Redesigning a nanobody against a Sphingobium DUF6894 protein

The target, a DUF6894 domain-containing protein from Sphingobium sp. ba1: MPRYHLNLFNSADTYDEDGRDFEDLAAAKEEAIRSSRDLMAEHVKAGEPIDLGHRIEVADDEGKVLATIDFRELITITDSKAAAA

The starting binder, a nanobody of 126 residues: QVQLVESGGGPVEAGGSLRLSCAASGRTYGVYSMAWFRQAPGKEREFLSVLLWHFGIKSIADSVKGRFTMSRDPAKITVYLQMNGLKPEDTAVYYCAASSSLNIGPVKSGESIDDWGQGTQVTVSS

Here is the predicted structure of the unmutated complex.
């Protein structure tokens, strides 16, 4: 199984030093999406702010970035009273 | 308030292995990272490893890299420290820690730790 590193970026960078084995790149992307949504859900439950400035870069063992998951793309917020701000 | 309970410590011969566990209970919302530290008698507390809970992203101190491995049980809020190739200088009280920080720098320094476990003794005989 190929190994991928899910690196977290915001005002500070956190590299996934060990990485994890996944079936394929699509599986690694799915996990990055699930993990990011799980974190954001915990913030909502706690009444804490969600930081949409986070992103995950999915990289191989050589550090080549194969996919980018932006937090702002993972949730949709609508306001029934605001049409186009 | 998160309660952290370490287990798995004890006596072990040099070259041996131990697996420490830390289970979190109570109000666990807001636990975004978990870490392992140790403190030997007369020495300052030493950072060993941190894991960003939701991502499984890990960082480990250079002094134990290749010998110690941190992991988690995704089904419950539990982290492990696998310690291989133990040496007498690894003798210490090992502490589990929990933090609401996603930034590992402040966690490594102990500045952003919200909760500490009571510790578990590891004694490595020569």

The site on the target combined a helical face, including Ser35, Leu39, Glu42 and His43, with strand residues such as Leu8 and a loop running from Asn10 to Arg20. All three of the binder's CDR loops touched it. Residues are numbered sequentially along each chain, without an antibody numbering scheme.

Every structure and outcome here was computed, and none was measured. Each round made replacements in the template, meaning the best design so far, and was judged against it.

Round 1. Y32V seemed to leave predicted affinity intact. In CDR1, the binder's Tyr32 had rested against target Leu39, Glu42 and His43 and hydrogen-bonded to Glu48. Valine kept only Leu39 and His43, while the binder's CDR3 picked up contacts elsewhere. The tyrosine's hydrogen bond was apparently dispensable in this setting, but with no gain, the template stayed.

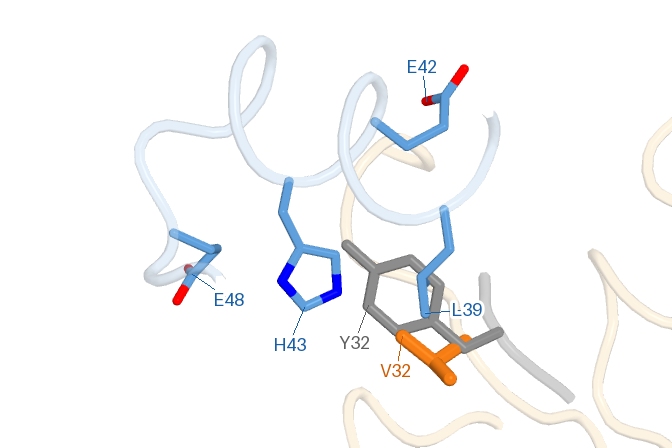
Y32V with target Leu39, Glu42, His43 and Glu48, showing the old side chain in gray, the new one in orange and target residues in blue. Only one of the repeated predictions is pictured each time, with dashes for its possible hydrogen bonds; the description keeps to bonds found in a majority of the models.

Round 2. Modelled binding by the Y32N/K58Q variant resembled that of the template. Asn32 traded the tyrosine's contacts for a hydrogen bond to target His43, and Gln58 in CDR2 gave up the lysine's salt bridge to target Asp18. New hydrogen bonds from the binder's His54 to target Arg34 and Asp38 may have compensated. Neither replacement was kept.

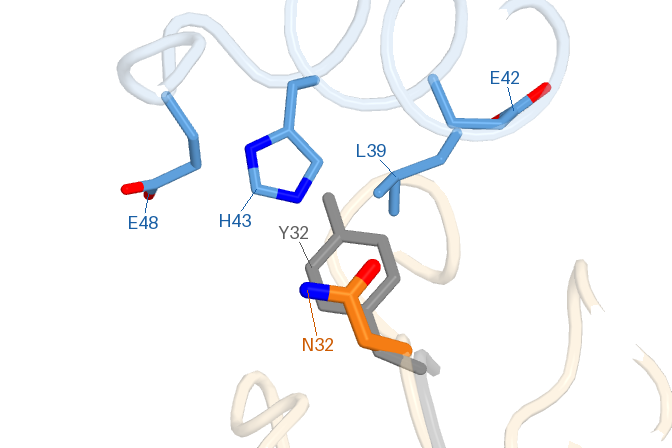
Y32N beside target Leu39, Glu42, His43 and Glu48.

Round 3. The F55E change seemed to hurt predicted binding badly. The binder's Phe55, in CDR2, had nestled among target Leu8, Ser35, Ser36, Leu39, Ile56 and Phe71. With glutamate, the binder could no longer be placed reliably, probably because burying a charge in such a greasy pocket is costly.

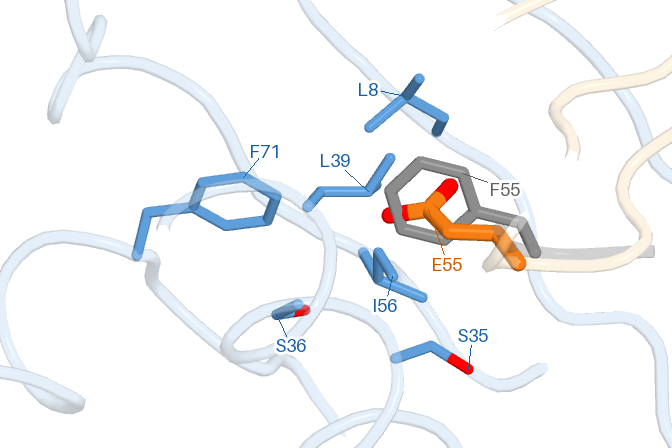
F55E with target Leu8, Ser35, Ser36, Leu39, Ile56 and Phe71.

Round 4. The complex with the binder bearing S59Y/N103M was predicted to be far looser than with the template. Ser59 in CDR2 had hydrogen-bonded to target Glu17, and Asn103 in CDR3 had grazed target Asn10 and Ala12. No dependable binding arrangement emerged. Either bulkier side chain might have crowded the target's loop, but their effects could not be separated.

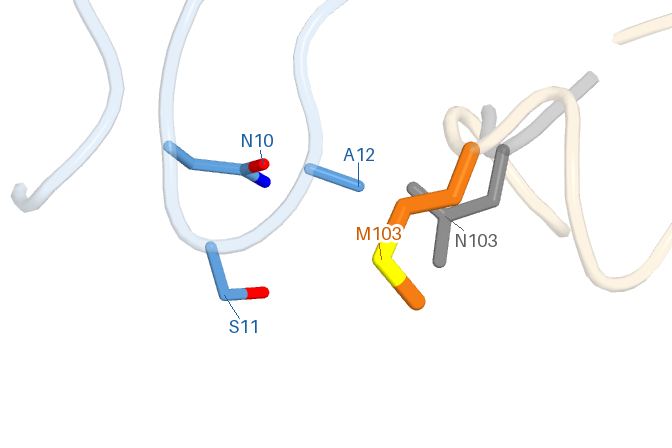
N103M near target Asn10, Ser11 and Ala12.

Round 5. Given H54F, computed binding stayed level. Like the binder's His54 before it, phenylalanine lay against target Asp38, Leu39 and Glu42 and made a backbone hydrogen bond to Ser35. One flat ring could apparently stand in for another here. The template kept its histidine.

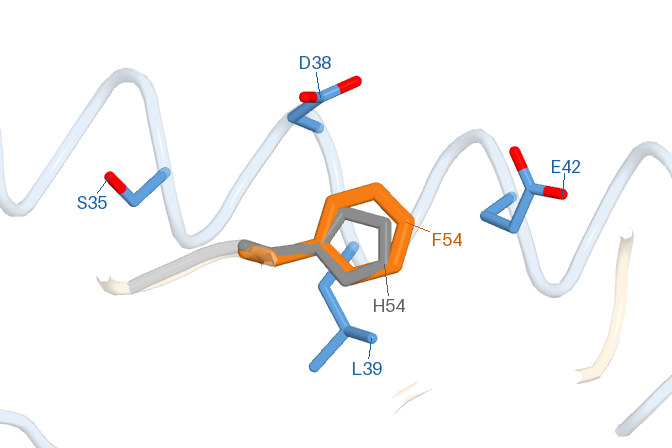
H54F alongside target Ser35, Asp38, Leu39 and Glu42.

Round 6. L52S/F55W seemed to diminish predicted affinity sharply. The binder's Leu52 had leaned on target Thr14 while Phe55 filled the pocket, and the variant had no trustworthy position on the target. Tryptophan may have been too large, or serine too small to support CDR2; the pairing left both possibilities open.

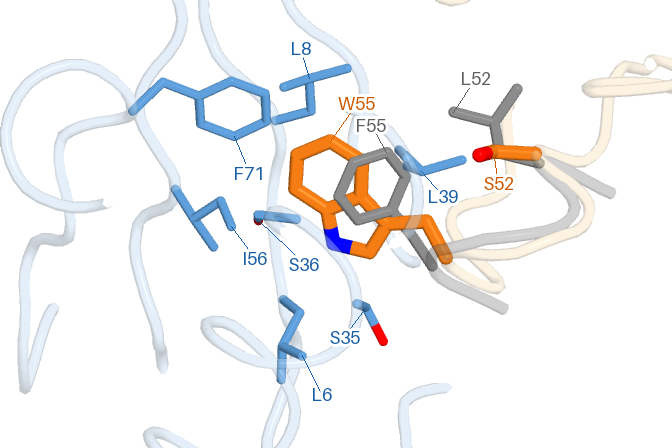
L52S/F55W with target Leu6, Leu8, Ser35, Ser36, Leu39, Ile56 and Phe71.

Round 7. Predicted binding by the G56D variant surpassed that of the template. Gly56 in CDR2 had only brushed target Asp16, whereas aspartate lay against target Arg20 and formed a salt bridge with it. Offering an opposite charge to that arginine was the likely benefit. G56D was carried forward into a new template.

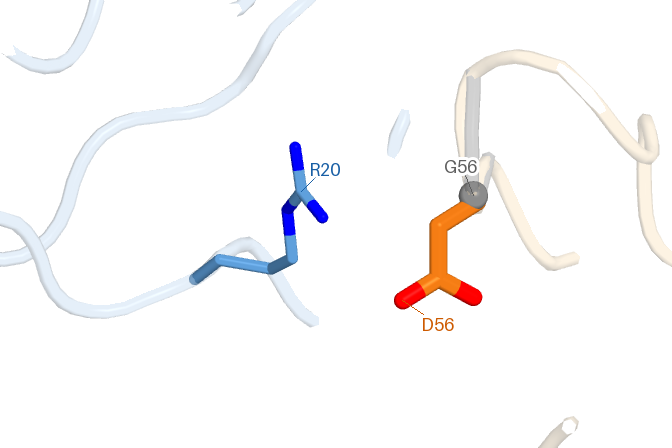
G56D next to target Arg20.

Round 8. The G30L/H54F change seemed to hurt modelled binding. The backbone of Gly30 in CDR1 had hydrogen-bonded to target Glu42, but leucine made no lasting contact. Phe54 kept the histidine's packing while losing its hydrogen bonds to target Ser35 and Glu42, and the binder's Tyr32 let go of target Glu42 and Glu48. The weakened hold around Glu42 was a plausible cause, and the pair was dropped.

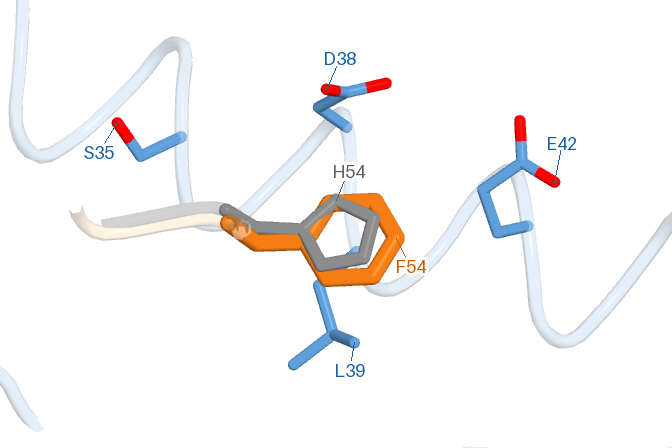
H54F against target Ser35, Asp38, Leu39 and Glu42.

Round 9. With N103K, the complex was expected to be looser than with the template. The binder's Asn103 had skimmed target Asn10, Ser11 and Ala12, while lysine hydrogen-bonded to Ser11 and pressed against Ala12. Those added contacts did not explain the decline. Asparagine stayed.

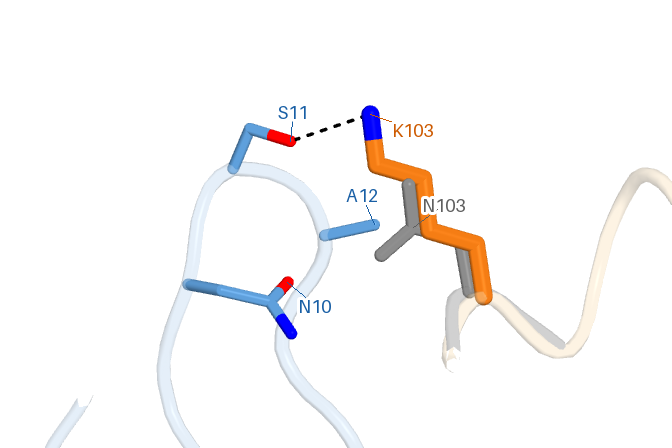
N103K beside target Asn10, Ser11 and Ala12.

Round 10. Given Y32F/D56H, predicted binding dropped steeply. Phe32 still touched target Leu39 and His43, but lost Glu42 and had no hydroxyl for Glu48. His56 made only glancing contact with target Arg20, ending the salt bridge. Since valine at binder position 32 had shed the same contacts harmlessly, suspicion fell more on D56H, though it was never tried alone.

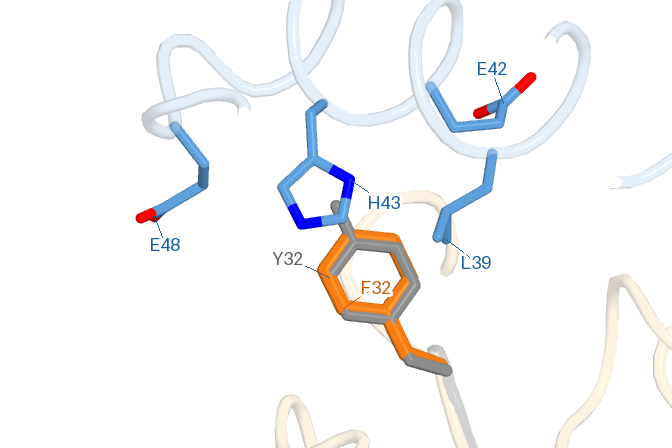
Y32F with target Leu39, Glu42, His43 and Glu48.

Round 11. F55D seemed to diminish computed affinity severely. The binder's Phe55 had again been seated among target Leu8, Leu39, Ile56 and their neighbors, and with aspartate no credible complex formed. As with glutamate, an acid was presumably a poor substitute for a buried nonpolar ring.

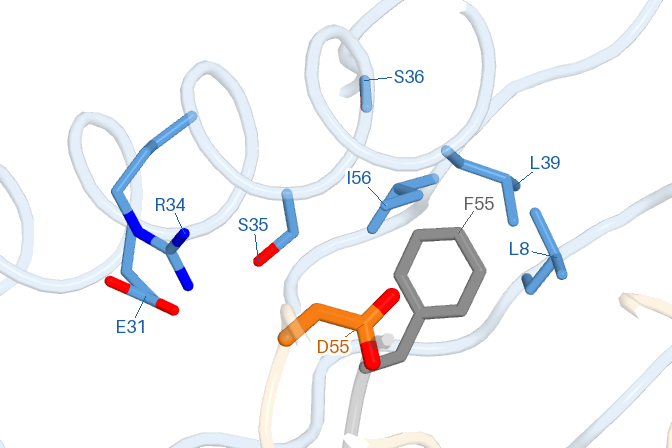
F55D with target Leu8, Glu31, Arg34, Ser35, Ser36, Leu39 and Ile56.

Round 12. Modelled binding by the I104Y/G105N variant exceeded that of the template. In CDR3, Ile104 had touched only target Thr14, and Gly105 had no consistent partner. Tyr104 reached target Leu8, Leu39, His43 and His54, hydrogen-bonding to His43, while Asn105 hydrogen-bonded to Thr14. Nearby, the binder's Leu102, Asn103 and Lys108 gained contacts with target Pro49, Asn10 and Ala12, respectively. This broader grip apparently outweighed the loss of two CDR2 interactions, the Asp56 salt bridge and the backbone hydrogen bond to target Ser35. Neither replacement could be credited alone, and both joined G56D in the template.

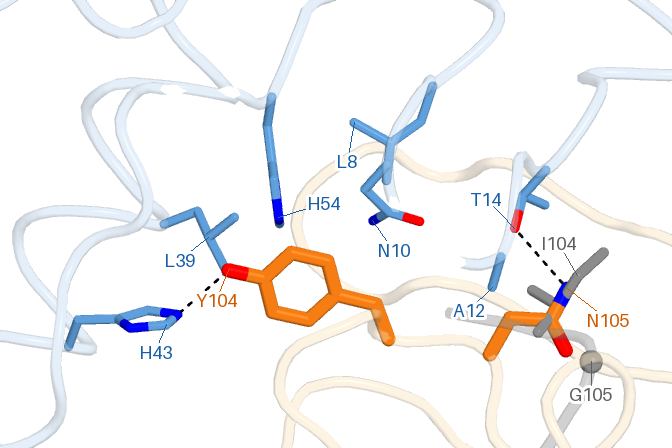
I104Y/G105N, with the old binder laid onto the new pose, among target Leu8, Asn10, Ala12, Thr14, Leu39, His43 and His54.

Round 13. The L52Q/Y104Q change seemed to hurt predicted binding greatly. Gln52 lost the leucine's contact with target Thr14. Gln104 touched Thr14 but abandoned all the tyrosine's partners, target Leu8, Leu39, His43 and His54. A flexible amide probably could not cover that patch as a ring did, although L52Q may have shared the blame. The template was unchanged.

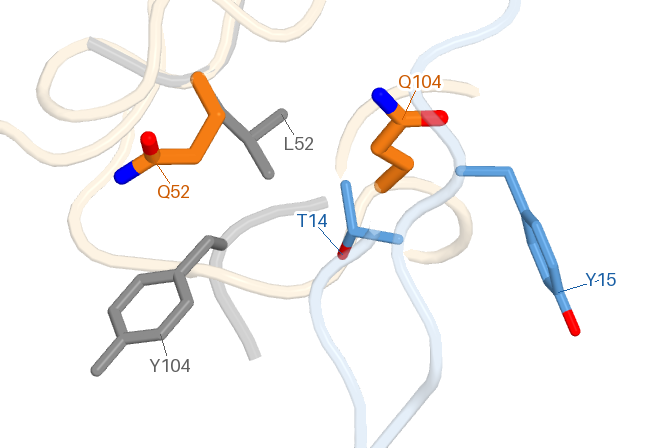
L52Q/Y104Q, with the old binder laid onto the new pose, near target Thr14 and Tyr15.

Round 14. The complex with the binder bearing Y29D/Y32N was predicted to be much looser than with the template. Tyr29 had covered target Lys45 and Ala46, and aspartate kept only Ala46. Asn32 lost target Glu42 and Glu48 and scarcely reached Leu39 and His43. The binder's Gly30 also lost its hydrogen bond. Y32N had been tolerated in round 2, so the cost may have come from Y29D, from removing both CDR1 rings together, or from the altered template.

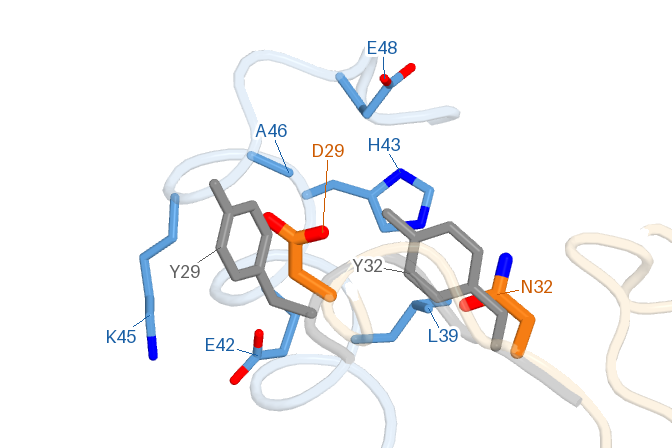
Y29D/Y32N with target Leu39, Glu42, His43, Lys45, Ala46 and Glu48.

Round 15. Given G30L/H54F, now on the newer template, computed binding fell a long way. Leu30 again forfeited the backbone hydrogen bond to target Glu42, and the binder's Tyr32 slipped off target Glu42 and Glu48. Phe54 matched the histidine's packing on target Asp38, Leu39 and Glu42, so the visible damage lay mainly in CDR1. The salt bridge from binder Asp56 to target Arg20 returned without rescuing the design.

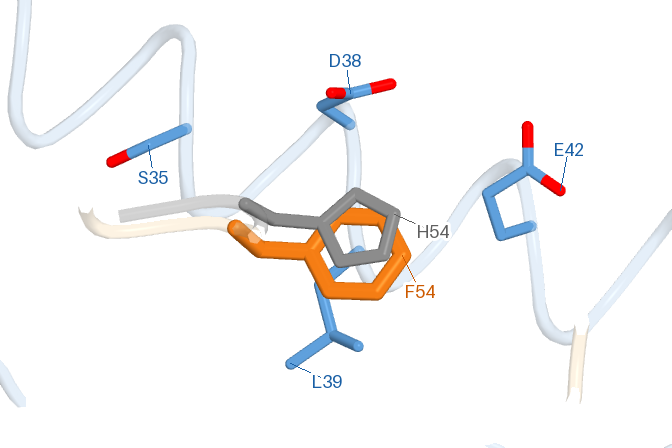
H54F beside target Ser35, Asp38, Leu39 and Glu42.

Round 16. H54F/L102T seemed to diminish predicted affinity. Phe54 retained the histidine's packing and added a backbone hydrogen bond to target Ser35. In CDR3, Leu102 had rested on target Glu48 and Pro49, but the shorter, more polar threonine left them and merely brushed target Asn10 and Thr14. That lost packing was a plausible cause, though L102T was not isolated. Both were discarded.

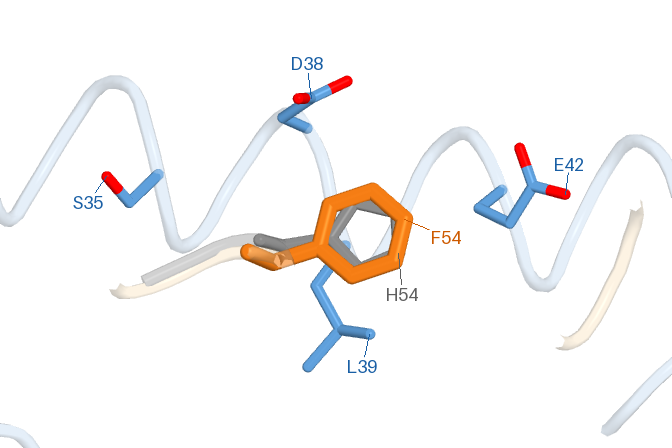
H54F with target Ser35, Asp38, Leu39 and Glu42.

Round 17. Predicted binding by the G30L variant trailed that of the template. Leucine lost the backbone hydrogen bond to target Glu42 and only grazed Ala46 and Glu48, while the binder's Tyr32 also lost Glu42. Glycine probably allowed a backbone shape that leucine disfavored. The decline was smaller than in round 15, suggesting that H54F had added a cost there.

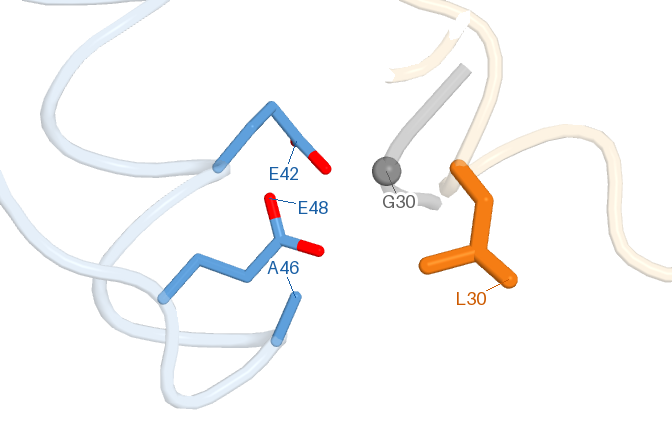
G30L near target Glu42, Ala46 and Glu48.

The best design overall came from round 12 and carried G56D/I104Y/G105N. It was predicted to bind far better than the starting nanobody, with moderate confidence in the modelled interface.

Its sequence: QVQLVESGGGPVEAGGSLRLSCAASGRTYGVYSMAWFRQAPGKEREFLSVLLWHFDIKSIADSVKGRFTMSRDPAKITVYLQMNGLKPEDTAVYYCAASSSLNYNPVKSGESIDDWGQGTQVTVSS

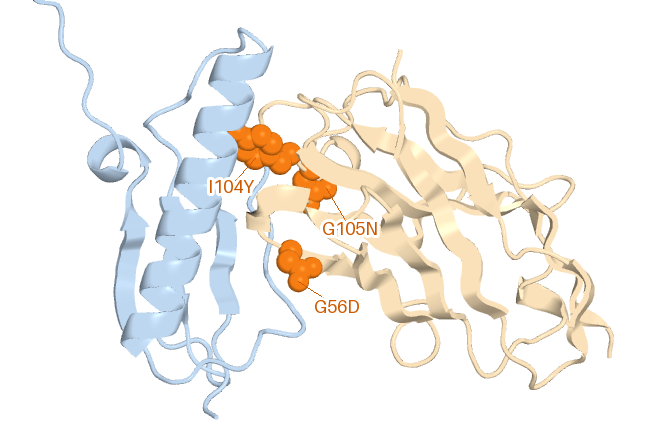
The whole final complex, with the target in pale blue, the binder in pale orange and side chains that differ from the start as orange spheres.

For this target, the predictions favored two aromatic anchors on the binder: Phe55 in the pocket formed by target Leu8, Leu39 and Ile56, and Tyr104 reaching target Leu8, Leu39 and His43, paired with Asn105 as a hydrogen-bond partner for target Thr14. They also favored aspartate at binder position 56, although its salt bridge to target Arg20 was absent from the final model.

Around these, the preferred binder kept Gly30 for its backbone bond to target Glu42, rings at 29, 32 and 54 along the helix, leucines at 52 and 102, and small polar side chains at 59 and 103. Much of that support came from paired replacements, and positions 32 and 54 tolerated changes in the starting design.

The clearest things to avoid, according to the predictions, were an acid at binder position 55, leucine at 30 and lysine at 103. Exchanging binder rings for small or polar side chains at 104, or at 29 and 32 together, also accompanied large predicted losses.